A binder for this site on a class I SAM-dependent methyltransferase had to deal with mixed chemistry: leucine and aromatic side chains lay beside threonine, lysine, arginine and glutamate. Covering nonpolar surface is generally favorable, but any polar group that loses its water in the process needs a new partner.

Target sequence: MSSPLIVKSVVEIGCCKVCQGEATLYGVTDFNTICHSENASRYTYPLTGVAIYYHQCQTCGLVYTHACDDWTSADYAQHMYNEDYGQFDPNYEINRPMRNRDLILTLFKKYHGKKMLDYGGGTGTLARLMQEVGIDMVAWDPFVPGDYPELNSYEFMTSFEVFEHTPDPHKTLAEVSGFLKKGGVFFFSTATTDEVSHLGMTDWYIAPRTGHITIHSEASLNALFSAHGFQITHLNRWSHVAMKMVA

Starting minibinder, 65 residues: SKIVTLKEFVEHIRPIMGDEVDPLFAANFIFFDDSYGVSEEFFEELKKAVETGNYESDLEVELRI

Folding the sequences together gives this model.
């Protein structure tokens, strides 16, 4: 590695990134903690010794870290989304775009003749799969070089497993909103932690090495989307749909 | 969240997904992951409603909005 792993360490009470409510220290884990359904497997990789502090908003329930707040694209590429990333985000990535294509085809037939934008679409695998079935989808990813999409041009947008990776929720949604027409639909996925149990830092989704730095609740998504003029429906704990109600 | 009838559920999803969406597929996607709050009876009544076009029913579900 050409530079050290440096994170922003915050333990003080602060203001929620979404709703500005009081956010208190939730807990701490090592940077190398991964997303895994088996709790013991979250901790199999060598400790970095770099502490990642998570806060929880006492109003909307957002769980988040400040650890990567000052990171550039180069910092992400070097320390998180590098060639080892696949070890830290176990591999159903090949089948995930195919499932998402099938969901769009089944649930959103209304938009088949419309231009679609996949936000945070990486190298564009979903967009290519959709084009193969005659649907005009393009991909954009803020961490991948490419032509910036035309503003106010899309009636339908997707973003799958992106929002948990974004350090600034308001900035992310403002950008999504900028591409979407009034009345446009945003179909996206990010797991929420609204289960009855109080899992704390043992929640499988709290995984800094996998890039899970912003863990939403239904309440935090409601607050975020309402602030940007959307109506949101939580289809289930992973998948959500929002309609832009304002220009 | 909001407690809605079968008719209200369909009226909520159609503006978002379109009038041609199969409400049974939508309900299956929405409610299977949450293992709670949706009965076999709800799915049977929804199936009947899709087949007949008649969505009048007293059955209710929780819609997360």
């Amino acid at each position: 590695m050409s530079s050290p792993l440096i994170v922003k360490s915050v333990v003080e009470i602060g203001c929620c990134k979404v709703c500005q409510g009081e956010a208190t220290l939730y807990g701490v884990t090592d940077f190398n903690t991964i997303c895994h359904s088996e709790n013991a497997s979250r901790y199999t990789y060598p400790l970095t010794g770099v502490a990642i502090y998570y806060h929880q908003c006492q109003t909307c329930g957002l769980v988040y870290t400040h650890a990567c707040d000052d990171w550039t694209s180069a910092d992400y590429a070097q320390h998180m989304y590098n060639e080892d990333y696949g070890q830290f985000d176990p591999n159903y990535e090949i089948n995930r775009p195919m499932r998402n294509r099938d969901l769009i085809l089944t649930l959103f037939k209304k938009y088949h003749g419309k231009k679609m934008l996949d936000y945070g679409g990486g190298t564009g695998t979903l967009a290519r799969l959709m084009q193969e079935v005659g649907i005009d989808m393009v991909a954009w990813d803020p961490f991948v070089p490419g032509d910036y999409p035309e503003l106010n041009s899309y009636e339908f947008m997707t973003s799958f497993e992106v929002f948990e990776h974004t350090p600034d929720p308001h900035k992310t949604l403002a950008e999504v909103s900028g591409f979407l027409k009034k009345g446009g639909v945003f179909f996206f996925s990010t797991a929420t932690t609204d289960e009855v149990s109080h899992l704390g830092m043992t929640d499988w989704y709290i995984a800094p090495r996998t890039g899970h730095i912003t863990i939403h609740s239904e309440a935090s998504l409601n607050a975020l989307f309402s602030a940007h003029g959307f109506q949101i429906t939580h289809l289930n704990r992973w998948s959500h749909v929002a309609m832009k109600m304002v220009a | 969240s909001k407690i809605v009838t079968l008719k209200e559920f369909v009226e909520h999803i159609r503006p978002i997904m379109g009038d041609e969406v199969d409400p049974l597929f939508a309900a299956n996607f929405i409610f299977f992951d949450d293992s709670y709050g949706v009965s076999e009876e709800f799915f049977e009544e929804l199936k009947k409603a899709v087949e007949t076009g008649n969505y009048e029913s007293d059955l209710e579900v929780e819609l997360r909005i």

All structures and changes in binding described here were computed, and none was checked by experiment.

The first step combined Phe25Tyr in the binder's second helix with Leu63Met in its second strand, and it ranked worse than the start. Phe25 had rested against target Thr106, while Leu63 had only grazed target Thr233. The variant could not be placed reliably on the target, so neither mutation could be singled out, and both were dropped.

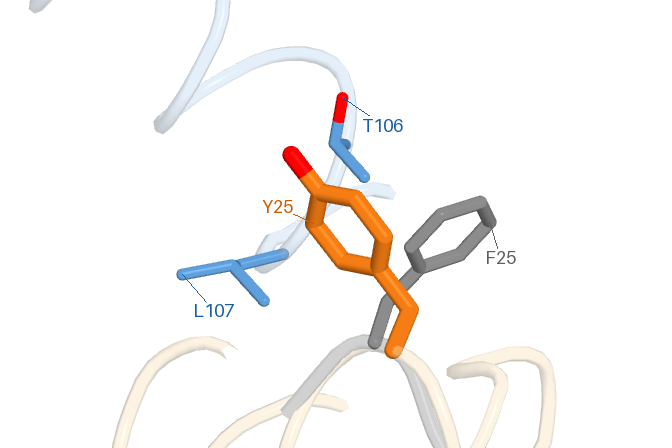
Phe25Tyr near target Thr106 and Leu107, with the old side chain in gray, the new one in orange and target residues in blue. Only one of the repeated predictions is pictured each time, with dashes for its possible hydrogen bonds; a bond that most other predictions lack is treated as absent in the text.

Ile65Asn, at the binder's C-terminus, was predicted to be tolerated, with no real change in rank. Isoleucine had packed against target Thr233, whereas asparagine made a main-chain hydrogen bond with target His234. Binder Arg64 lost its own bond to His234, and other contacts came and went, suggesting an even trade. The starting design was retained.

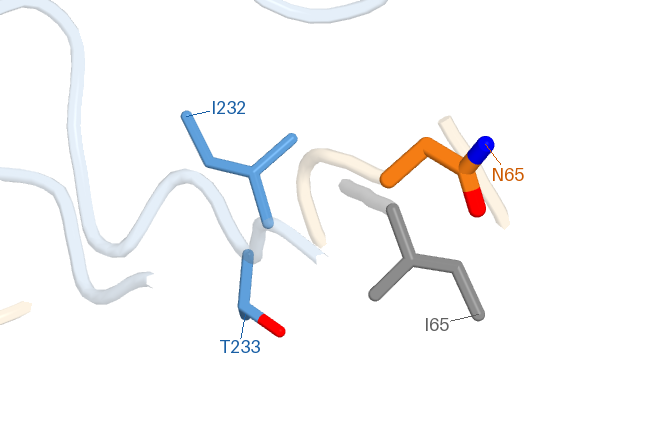
Ile65Asn beside target Ile232 and Thr233.

Met17Arg in the first helix, together with Leu63Glu, was predicted to destabilize the complex severely. Met17 had nestled among target Leu107, Phe108 and Leu235, Leu63 had lain at the interface's edge, and the variant had no dependable binding mode. A charge in that nonpolar cluster was a plausible cause, but the glutamate could also have contributed. Neither was kept.

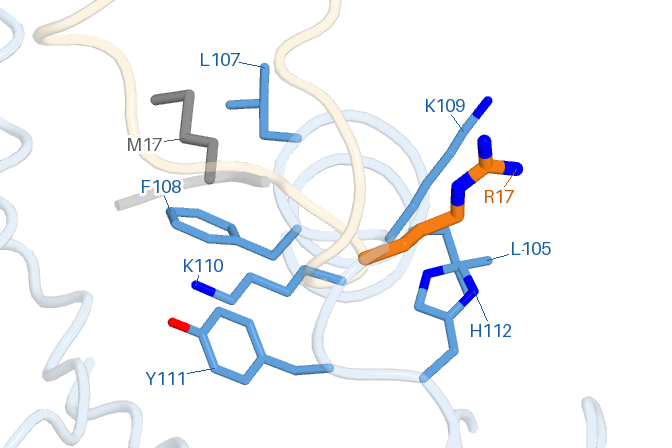
Met17Arg laid onto the earlier design's pose, with target residues including Leu107, Phe108 and Tyr111.

With Ile30Met in the second helix, computed binding went up sharply, and this became the best design so far. Both side chains packed against target Leu235, so the contacts alone did not explain the gain. Methionine is unbranched, flexible and more comfortable in a helix than isoleucine, and it may have fitted the same surface with less strain.

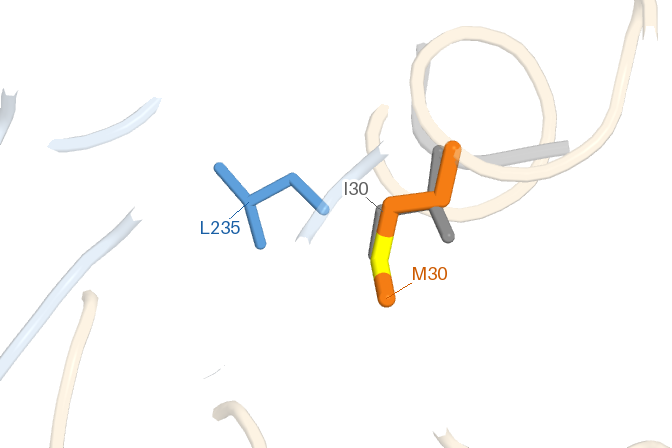
Ile30Met next to target Leu235.

Leu63Ala, made on that background, ranked far worse and was discarded. The leucine's faint contact with target Thr233 disappeared. More tellingly, binder Ile16 lost its backbone hydrogen bond to target Tyr111 and its packing against Val185, and binder Arg64 lost its main-chain bond to target His234. Such scattered losses suggested that Leu63 helped hold the binder in shape, which would also fit the poor results of both earlier pairs that replaced it.

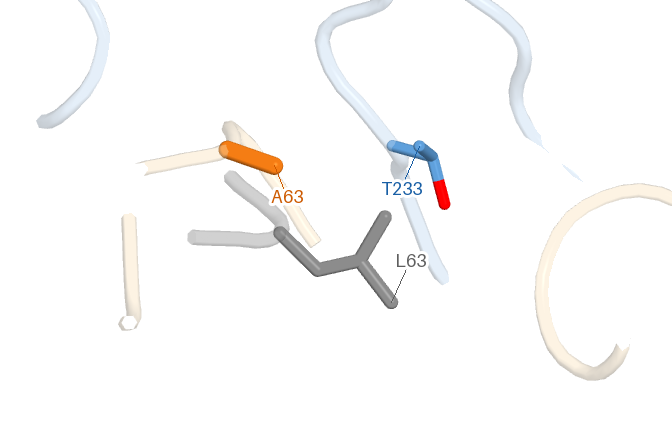
Leu63Ala near target Thr233.

Ile65Asn was then tried with Met30 in place, and computed binding went down. The asparagine gave up packing against target Thr233 for glancing contacts with that residue and with Asn222, Ile232 and His234. Binder Tyr36 gained a hydrogen bond to the backbone of target Arg237, but the asparagine's earlier bond to His234 did not form, perhaps leaving the lost packing unpaid for. Ile65 stayed.

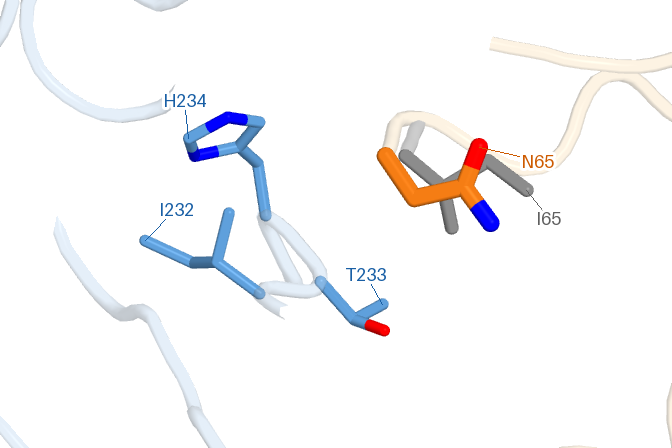
Ile65Asn with target Ile232, Thr233 and His234.

Pro15Glu, in the first helix, was predicted to stabilize the complex and was carried forward. Proline had made a backbone hydrogen bond to target Lys110, while glutamate merely brushed target Met243. Its binder neighbor Ile16 settled against target Thr233 and let go of Tyr111 and Val185. With no new salt bridge, the benefit may have come from relieving the helix of a proline and letting it sit differently.

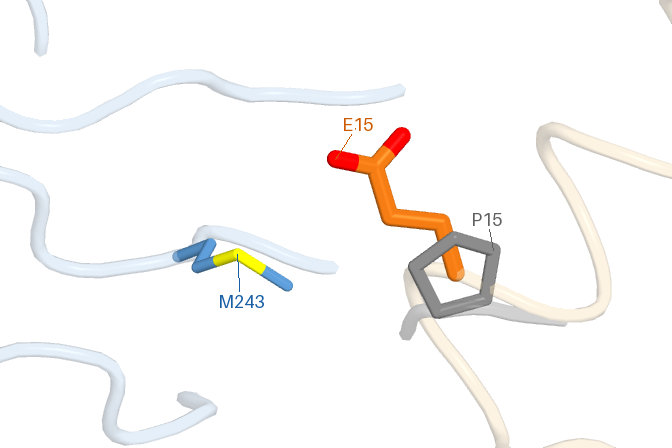
Pro15Glu near target Met243.

Arg64Glu, in the binder's tail, was predicted to be very damaging and was rejected. Arginine had formed a salt bridge with target Glu218 and a main-chain hydrogen bond with target His234, packing against both. No trustworthy pose emerged for the variant, but repulsion between the new carboxylate and Glu218 was the likely problem.

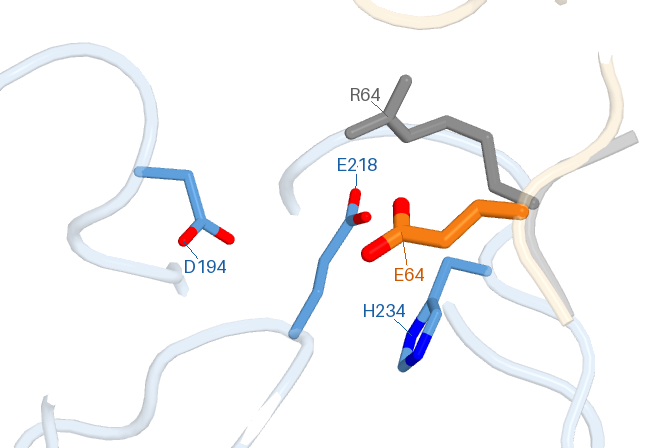
Arg64Glu laid onto the earlier design's pose, with target Asp194, Glu218 and His234.

His12Asn, in the first helix, ranked worse than the best design so far. Histidine had hydrogen-bonded to target Thr233, and asparagine found no lasting partner. An amide can make similar bonds but has less reach, so it probably fell short. His12 was kept.

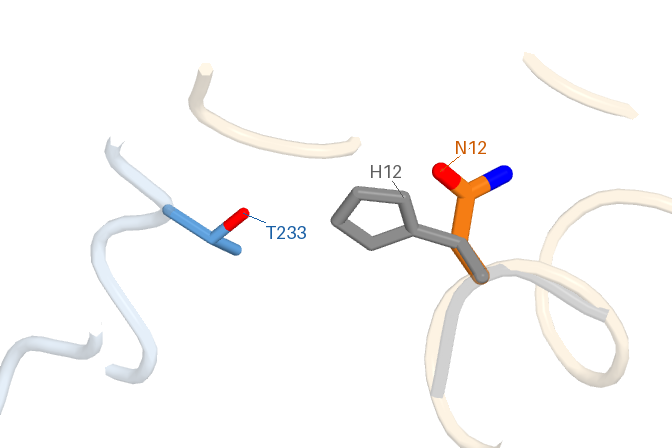
His12Asn beside target Thr233.

Ser35Leu, in the loop after the second helix, left computed binding about where it was. Serine had no persistent target contact at this stage, and leucine only skimmed target Arg237. The added nonpolar bulk apparently found little to cover, and it was not adopted.

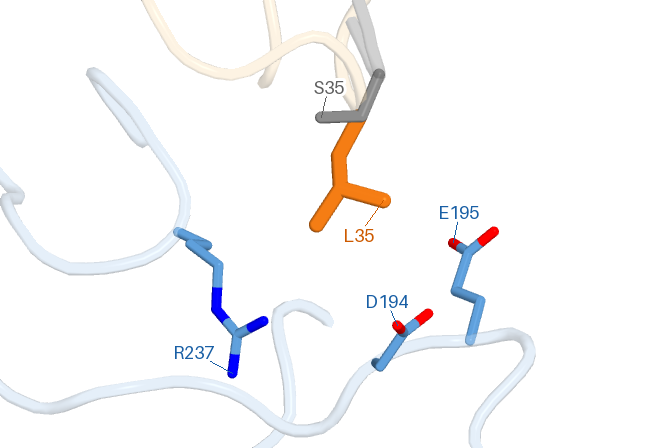
Ser35Leu with target Asp194, Glu195 and Arg237.

The next step paired Gly18Gln, in the loop after the first helix, with Ser35Tyr, and it was predicted to destabilize the complex. Glycine had scarcely met target Lys110, whereas glutamine hydrogen-bonded to the target backbone at Thr106, Leu107, Lys109 and Lys110 and packed along that stretch. Tyrosine lay against target Asp194 and Arg237, where serine had made no stable contact. Binder Val21, however, lost its packing against target Leu107. That loss, or the cost of replacing a flexible loop glycine, may have outweighed the new contacts, though the mutations were not separated. Both were dropped.

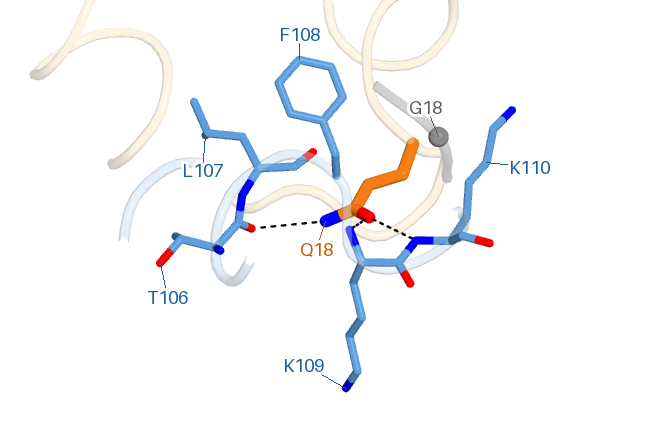
Gly18Gln alongside the target stretch from Thr106 to Lys110.

Pro23Leu in the second helix and Phe32Pro in the following loop were together predicted to be highly advantageous, giving a new best design so far. Position 23 had no settled target contact before or after, and Pro32 added only a light touch on target Trp238. Elsewhere, binder Phe25 gained packing against target Leu103, and binder Ser35 gained a backbone hydrogen bond to target Arg237. Taking proline out of a helix and putting one into a loop may have positioned these neighbors better, but neither mutation could be credited alone.

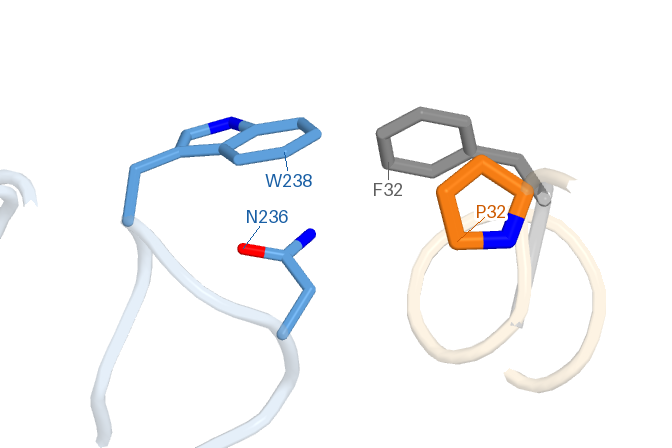
Phe32Pro near target Asn236 and Trp238.

Computed binding fell steeply with Phe29Asn, in the second helix. The ring had bridged target Leu103, Leu107, Leu235 and Ser239, and the residue also made a backbone hydrogen bond to Asn236. Asparagine held none of these, and binder Ser35 and Tyr36 lost their hydrogen bonds to target Arg237. A small polar group presumably left the patch unfilled and loosened the adjoining loop, so Phe29 stayed.

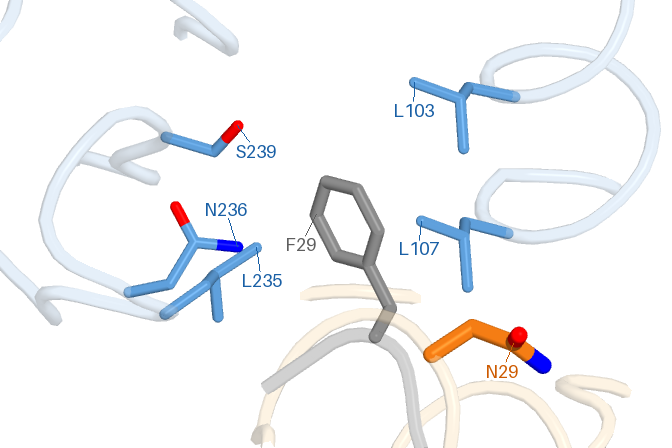
Phe29Asn among target Leu103, Leu107, Leu235, Asn236 and Ser239.

Phe29Asp also ranked far worse and was set aside. Aspartate kept none of the ring's contacts, and the same loop hydrogen bonds vanished. Binder Met30 reached target Leu107 without rescuing the design. Since the neutral amide and the charged carboxylate both fared badly, losing the large hydrophobic ring seemed a better explanation than charge alone.

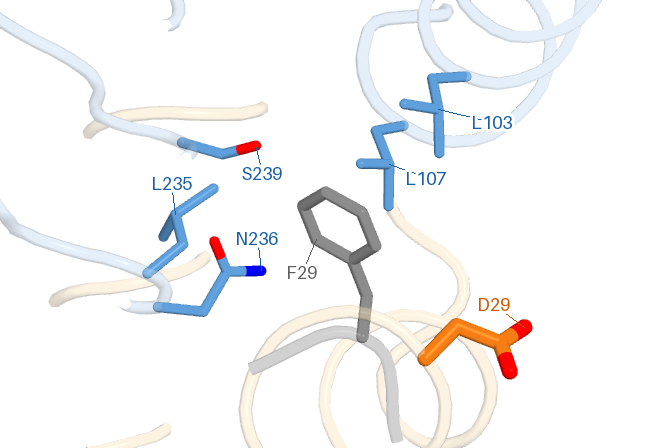
Phe29Asp among target Leu103, Leu107, Leu235, Asn236 and Ser239.

Glu15Ile was predicted to be neutral, so glutamate remained. Both residues made only marginal contact with target Lys110 and Met243. That such different side chains ranked alike supported the idea that the earlier gain here came from removing proline.

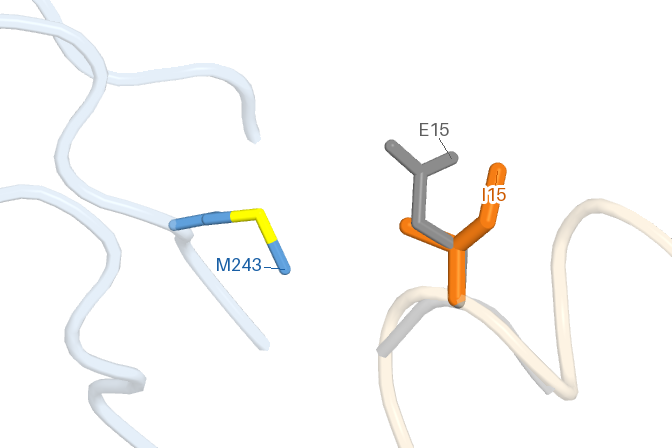
Glu15Ile near target Met243.

Arg64His ranked level with the best design so far and did not replace it. Histidine exchanged the salt bridge with target Glu218 for a hydrogen bond, packed against Glu218 and His234, and preserved the main-chain bond to His234. Taken with Arg64Glu, this implied that a hydrogen-bond donor could serve here without a full positive charge.

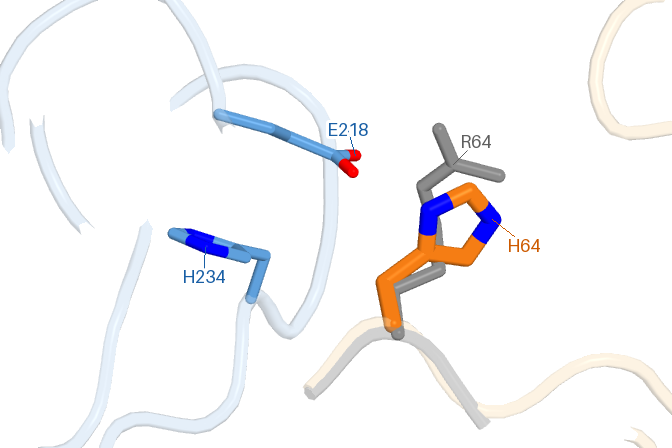
Arg64His beside target Glu218 and His234.

Ser35Gln was predicted to be damaging and was not kept. By now serine made both a backbone and a side-chain hydrogen bond with target Arg237, and glutamine retained only the latter. The small residue probably suited the loop's close approach. Leucine had been tolerated here, but before those bonds existed.

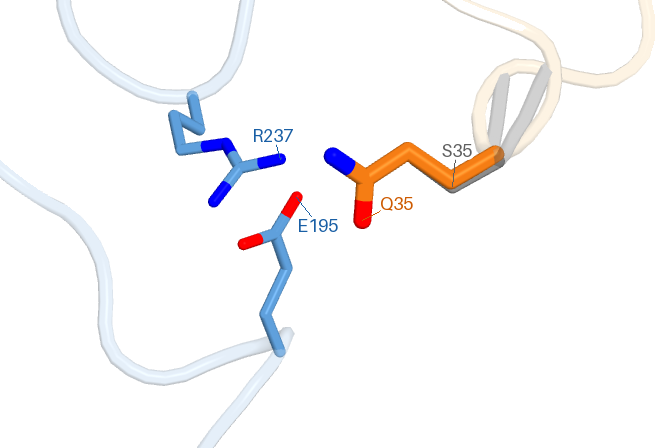
Ser35Gln with target Glu195 and Arg237.

The best design overall carried Pro15Glu, Pro23Leu, Ile30Met and Phe32Pro. It ranked far better than the start, and its interface was predicted with confidence.

Final sequence: SKIVTLKEFVEHIREIMGDEVDLLFAANFMFPDDSYGVSEEFFEELKKAVETGNYESDLEVELRI

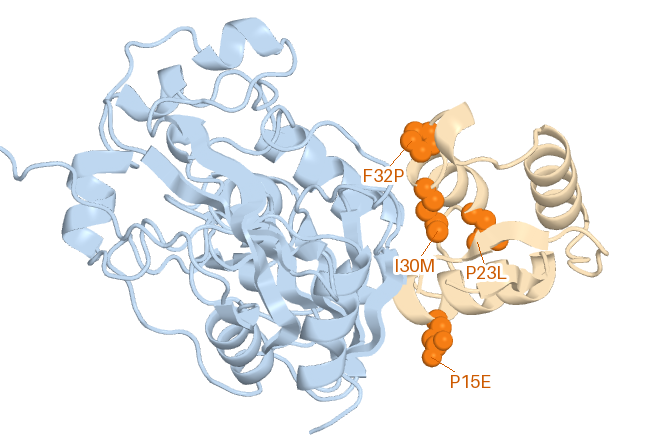
The whole final complex, with the target in pale blue, the binder in pale orange and side chains that differ from the start as orange spheres.

For this target, the predictions favored a hydrophobic center built around a large ring at binder position 29, covering target Leu103, Leu107 and Leu235. Binder Met17, Val21, Phe25 and Met30 surrounded it, with methionine much preferred to isoleucine at position 30. Binder Ile16 and Ile65 extended the nonpolar packing to target Thr233.

Around that center, they favored well-matched polar groups on the binder: histidine at 12 for target Thr233, arginine or histidine at 64 for target Glu218 and the His234 backbone, and a small serine at 35, beside Tyr36, for target Arg237. Support from behind also appeared to matter, with leucine at 63, no proline at 15, and the pairing of Leu23 with Pro32. The predictions argued against small polar residues at 29, a negative charge at 64, a shortened side chain at 63 and, less certainly, a charge at 17 or bulkier loop residues that added contacts at the expense of existing packing.